Q: The target is an ACT domain-containing protein from Fibrobacter sp.

Target sequence: MTEQINIFVDNKPGRLSRITQILSENDINIRAIVINDREQFGIIKVLADNPKKAHHALSTSGFACALKQVLAVVVDDKPGGLHSLTQHLSDCGINIIDSYGFVIDSRKEAVLCIEVKEYEKTRKNLEDKGYRILASSELYEL

Starting minibinder: SREAEIRRRAAEKGLEELIDLRFDFARELAKAMNLTEEQVDNMVDGLLEGAEKMSDEDVEELREETQKRYEWLKSN

Modelled complex:
Amino acid sequence: MTEQINIFVDNKPGRLSRITQILSENDINIRAIVINDREQFGIIKVLADNPKKAHHALSTSGFACALKQVLAVVVDDKPGGLHSLTQHLSDCGINIIDSYGFVIDSRKEAVLCIEVKEYEKTRKNLEDKGYRILASSELYEL
Amino acid sequence: SREAEIRRRAAEKGLEELIDLRFDFARELAKAMNLTEEQVDNMVDGLLEGAEKMSDEDVEELREETQKRYEWLKSN
């Protein structure tokens, strides 16, 4: 199971630097960071190797943050690899609430992290189709 | 309940005002960001653990920042 940390911040400068400092001080490796900006606040989404430790470190430092379940789906890092996954999800009527991707082995493998309404049902659907879904600990090993 | 335990611990440390505010804030976030009760409790519990180690000045600064964010969130 993969969990993402969603950190709810105001739009003051220095918030990202403070977050990454806290994670660094706690020996937490960051695999991906995504920032969703809104007018009065933002959501910083962090994919880390130890999401529970990250949540604890950030919460105890005063940040409002929550762990959200995401599916880290391995796809081929080549033309059509991502499309095969998105076509399958579309064919199954599975709506993606949020997504982002990153390369883990250039020209071989990438990961698409997706948030869906029905996590366990979607996870099983993707595994039955033959997709590899990574746990948080596996993301560090990449 | 887990909320009741968190509030009890807060009272023992003189942090009840901060924690009451953080629950109000977390519930407004839950409406906006679709958070579960467990996620709300985790958010506040983690904050309480940190606040137990903070100076009174740092606690007051945190309370003031939380109040500002809470008021904005209620209005939008």
């Amino acid at each position: 199971m993969t969990e993402q940390i969603n950190i709810f911040v105001d739009n003051k400068p220095g918030r990202l630097s403070r977050i990454t400092q806290i994670l660094s001080e706690n020996d937490i490796n960051i695999r991906a960071i995504v920032i969703n900006d809104r007018e009065q606040f933002g959501i910083i989404k962090v994919l880390a190797d130890n999401p529970k430790k990250a949540h604890h470190a950030l919460s105890t430092s005063g940040f409002a943050c929550a762990l959200k379940q995401v599916l880290a789906v391995v796809v081929d890092d080549k033309p059509g690899g991502l499309h095969s996954l998105t076509q399958h999800l579309s064919d199954c009527g599975i709506n993606i609430i949020d997504s982002y991707g990153f390369v883990i082995d250039s020209r071989k493998e990438a990961v698409l992290c997706i948030e869906v309404k029905e996590y366990e049902k979607t996870r099983k659907n993707l595994e039955d189709k033959g997709y590899r879904i990574l746990a948080s600990s596996e993301l560090y090993e990449l | 309940s887990r909320e009741a335990e968190i509030r009890r611990r807060a009272a023992e440390k003189g942090l009840e005002e901060l924690i009451d505010l953080r629950f109000d804030f977390a519930r407004e976030l839950a409406k906006a960001m679709n958070l579960t009760e467990e996620q709300v409790d985790n958010m506040v519990d983690g904050l309480l653990e940190g606040a137990e180690k903070m100076s009174d000045e740092d606690v007051e600064e945190l309370r003031e920042e939380t109040q500002k964010r809470y008021e904005w969130l209620k209005s939008n």

A: Every structure and effect on binding here is a computed prediction, not a measurement.

Q: Does the binder edit M43R weaken the interaction with the target?

A: Yes, the predicted interaction is far weaker. M43, on helix 3, rests against target A64 and C65, and with arginine the binder cannot be placed reliably. A charge probably suits this nonpolar patch poorly. The starting design remains the reference, the best so far, on which each variant is built.

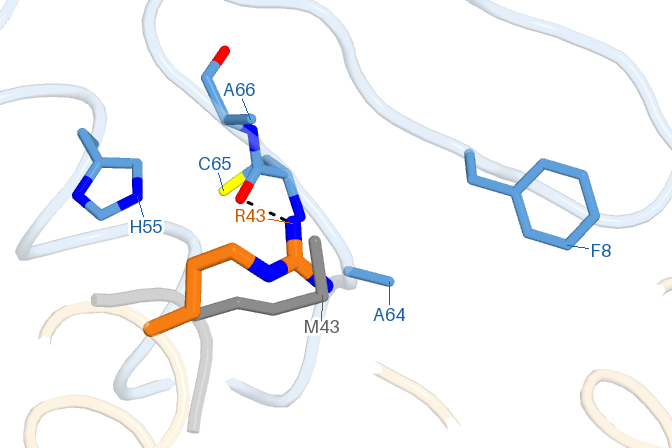
M43R, with the old side chain gray, the new one orange, and target residues including A64 and C65 blue. Each close-up shows one of several predicted models, with close polar atoms joined by dashes; the discussion ignores those that don't recur across predictions.

Q: How does the G46K variant bind compared with the reference?

A: It is predicted to bind more weakly. G46, on helix 3, just grazes target S59 and T60, and lysine leaves the binding arrangement uncertain, perhaps for lack of room.

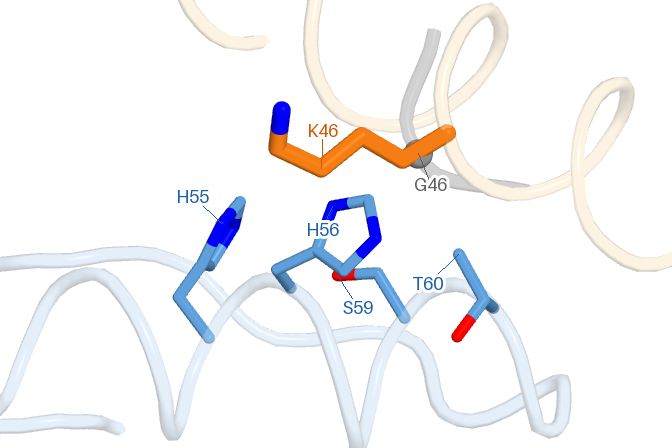
G46K near target H56, S59 and T60.

Q: True or false: the R69M variant and the reference bind about equally?

A: False; it is predicted to bind better and becomes the reference. R69, on helix 4, lies against target F41. Methionine keeps that contact and adds target F8, so a flexible, uncharged chain seems to suit these aromatic rings.

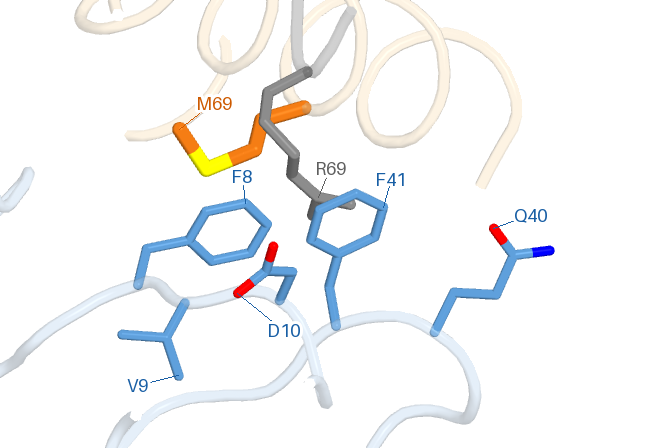
R69M near target F8, Q40 and F41.

Q: Does G46T weaken the interaction?

A: Yes, modelled binding weakens. Threonine presses against target H56, S59 and T60, but binder M33 loses target I43, and binder M43 loses target C65. With lysine also unfavorable, glycine may be what lets helix 3 sit close.

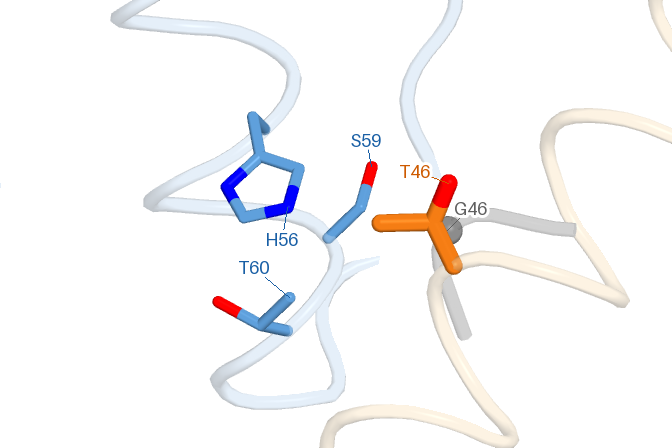
G46T beside target H56, S59 and T60.

Q: Describe how a variant with R22E, L29K and L62Y binds.

A: Far more weakly than the reference, by prediction, and with no dependable placement. In the reference, binder R22 hydrogen-bonds to the backbone of target G62, binder L62 leans on that glycine, and binder L29 meets target F8. Putting a charge against F8 is a plausible cost, but the edits are not separated here.

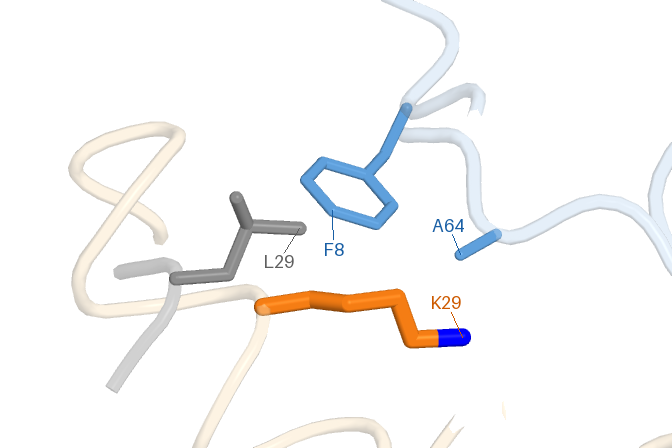
L29K near target F8 and A64.

Q: Claim: the I19V variant and the reference bind about equally. True or false?

A: True, as computed, so the reference stays. Neither side chain at this helix 2 position makes lasting contact with the target. Elsewhere, binder W72 gains a hydrogen bond to target Q40 but loses F8, and binder M69 loses target F41.

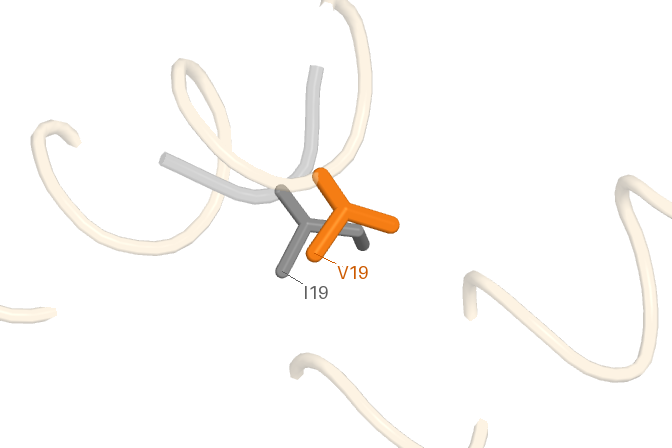
I19V, with no target residue close enough to draw.

Q: Does M43I weaken the interaction?

A: Yes, it is expected to. Isoleucine keeps target A64 but misses C65, and binder M33 loses target N6. Being nonpolar is apparently not enough; methionine's unbranched reach may matter too.

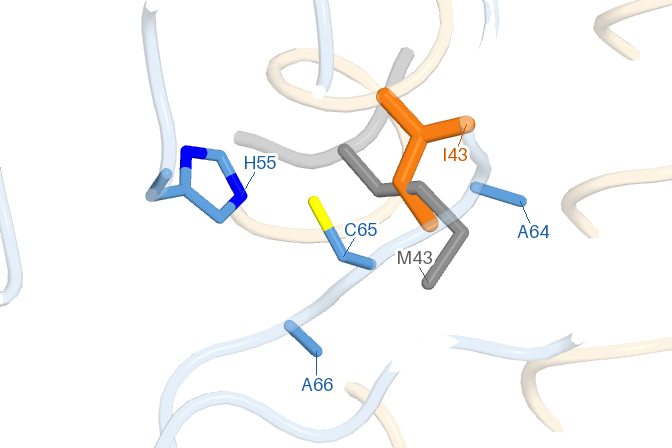
M43I near target A64 and C65.

Q: How does the E16P variant compare with the reference?

A: Its predicted binding is about the same, and it is not carried forward. Proline can disturb a helix, but neither residue at this helix 2 position steadily engages the target.

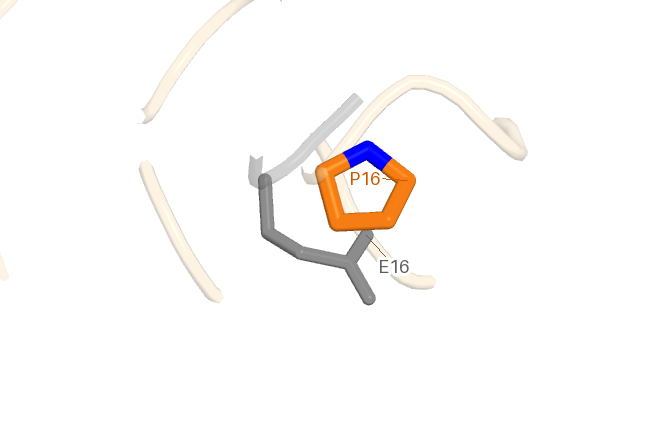
E16P, with no target residue near enough to show.

Q: True or false: the G50I variant binds about as well as the reference?

A: False; computed binding is far worse. G50, on helix 3, only brushes target T60, and isoleucine yields no trustworthy arrangement. One turn from binder G46, this looks like another place too tight for bulk.

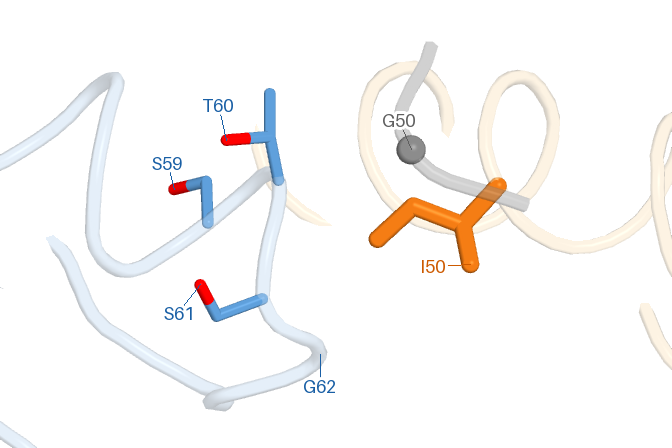
G50I near target S59, T60 and G62.

Q: Does N42A weaken the interaction?

A: No, the modelled interaction is essentially unaffected, and the reference stands. Asparagine and alanine alike only skim target H55, so this helix 3 amide probably contributes little.

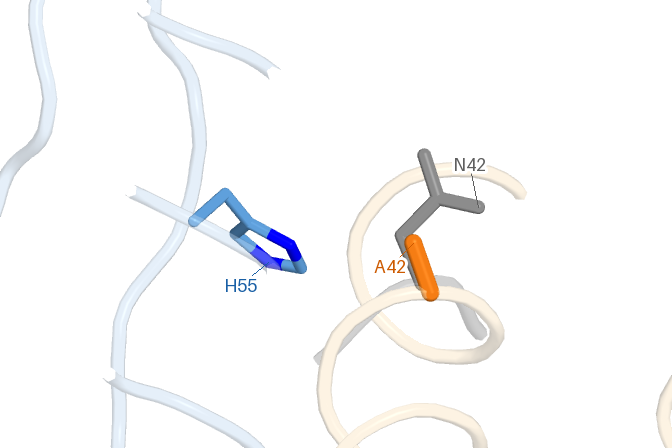
N42A beside target H55.

Q: Describe binding with R22Y, G50A and W72Y together.

A: It is predicted to be far weaker than the reference's. Binder Y22 lacks arginine's hydrogen bond to target G62 and only grazes F63 and A64. Binder A50 now presses on target T60. On helix 4, W72 covers target F8, R38, Q40 and F41, whereas the smaller tyrosine keeps only Q40 and F41. Also lost are binder L47's contact with target G62, binder E49's hydrogen bond to target H56, and binder E65's salt bridge with target R15. No single edit can be blamed.

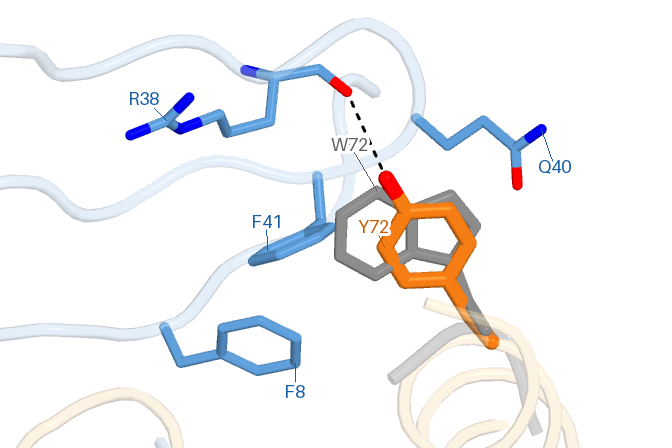
W72Y among target F8, R38, Q40 and F41.

Q: Claim: a variant with N34H, M43F and E49S binds about as well as the reference. True or false?

A: False; it is predicted to bind far worse, with no reliable placement. In the reference, binder loop residue N34 hydrogen-bonds through its backbone to target K68, binder M43 meets target A64 and C65, and binder E49 engages target H56 and T60. A rigid ring may fit poorly at 43, and serine may be too short at 49, but neither effect is isolated.

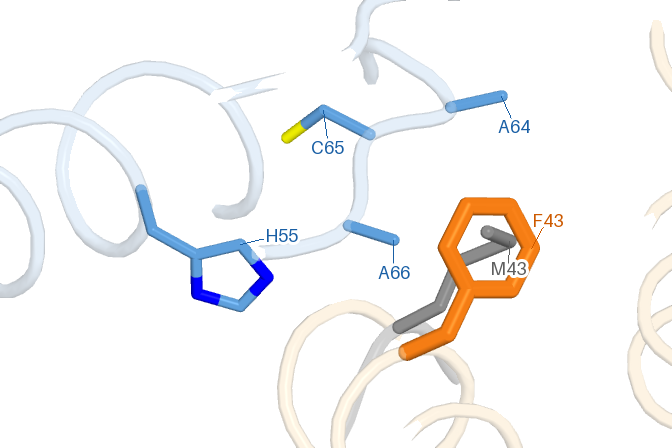
M43F near target A64, C65 and A66.

Q: Does L73I weaken the interaction?

A: No, computed binding hardly changes, and leucine stays. Both side chains reach target F8 from helix 4, so either shape seems adequate.

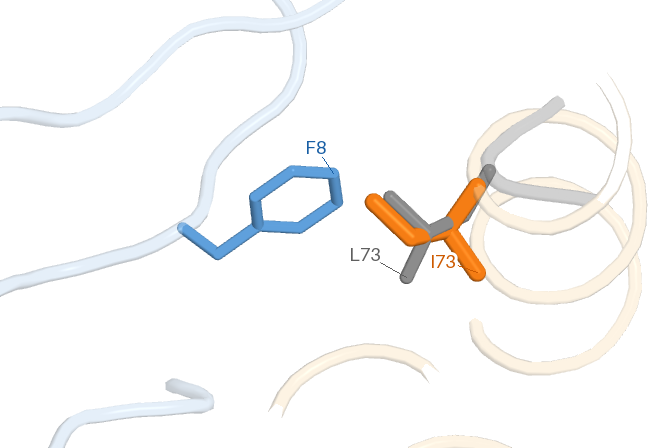
L73I beside target F8.

Q: How does a variant with I6L, A32V and K68E bind?

A: It is predicted to bind more tightly and becomes the reference. Position 6, on helix 1, has no stable target contact either way. Binder V32 gains a light touch on target I43, and position 68 grazes target F41 before and after. Binder E65 loses its salt bridge with target R15. These contacts do not explain the gain or single out an edit.

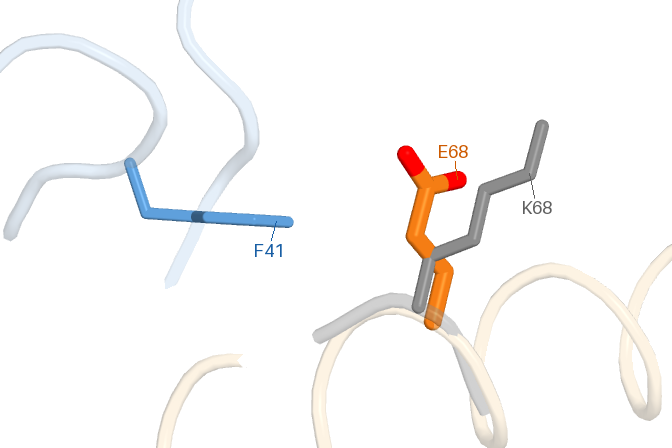
K68E beside target F41.

Q: True or false: the R22Q variant and the reference bind about equally?

A: False; modelled binding improves, making this the reference. Glutamine, on helix 2, gives up the hydrogen bond to target G62 and makes no lasting contact, while binder E65 regains its salt bridge with target R15. That bridge may outweigh the lost bond, though the link is uncertain.

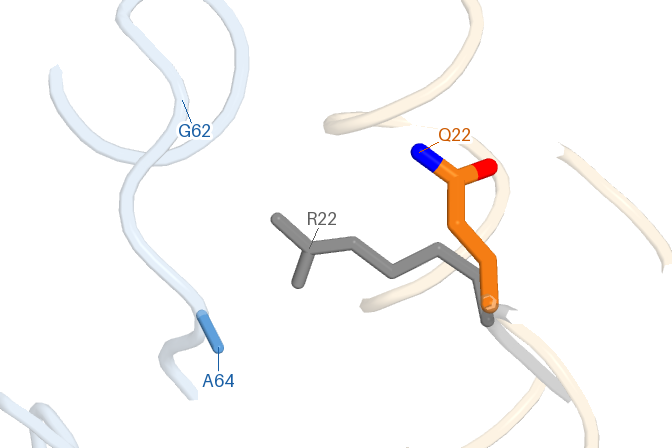
R22Q near target G62 and A64.

Q: Does L62Y alone weaken the interaction?

A: No, the predicted interaction is essentially unaffected, and leucine stays. Tyrosine still meets target G62 from helix 4. Binder L47 gains target F63 and binder W72 hydrogen-bonds to target Q40, while binder E65 loses its salt bridge. This points toward R22E or L29K in the earlier combination, although the reference has since changed.

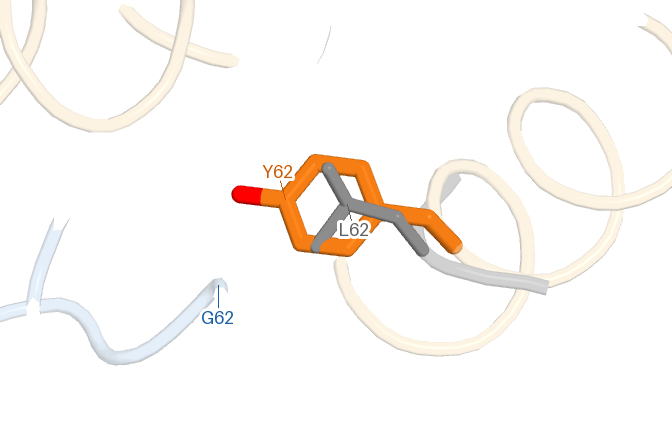
L62Y beside target G62.

Q: Which design is best overall?

A: The one carrying I6L, R22Q, A32V, K68E and R69M. It is predicted to bind far better than the start, with a confidently modelled interface.

Final sequence: SREAELRRRAAEKGLEELIDLQFDFARELAKVMNLTEEQVDNMVDGLLEGAEKMSDEDVEELREETQEMYEWLKSN

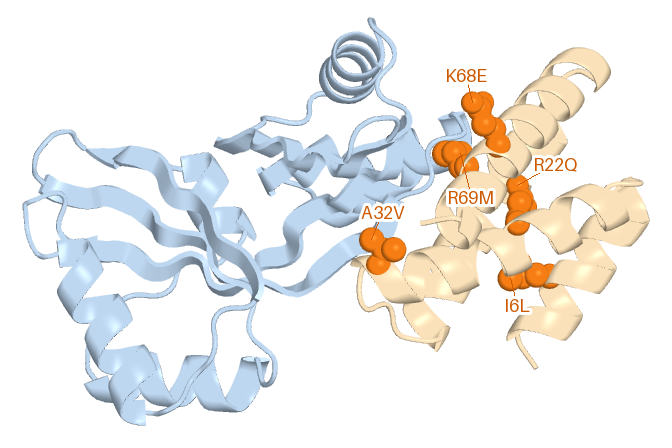
The final complex, with the target pale blue, the binder pale orange, and side chains that differ from the start as orange spheres.

Q: What does this target want from a binder?

A: The predictions favor nonpolar cover for target F8, supplied by binder F25, L29, M33, M69, W72 and L73, with M69 and W72 also reaching target F41. Methionine is preferred to arginine at 69. Along target G62 to A66, they favor binder L35, L47, L62 and especially the slender M43.

Polar contacts complete the modelled interface: the backbones of binder M33 and N34 bond to target K68, binder Q39 to the backbone of target L67, and binder E49 to target H56, while binder E65 pairs with target R15. Glutamine is favored over arginine at binder position 22, and positions 16, 19, 42, 62 and 73 tolerate the edits tried.

The predictions argue against charge or branching at binder position 43, and against bulk at 46 and 50, where glycine appears to let helix 3 lie close to the target.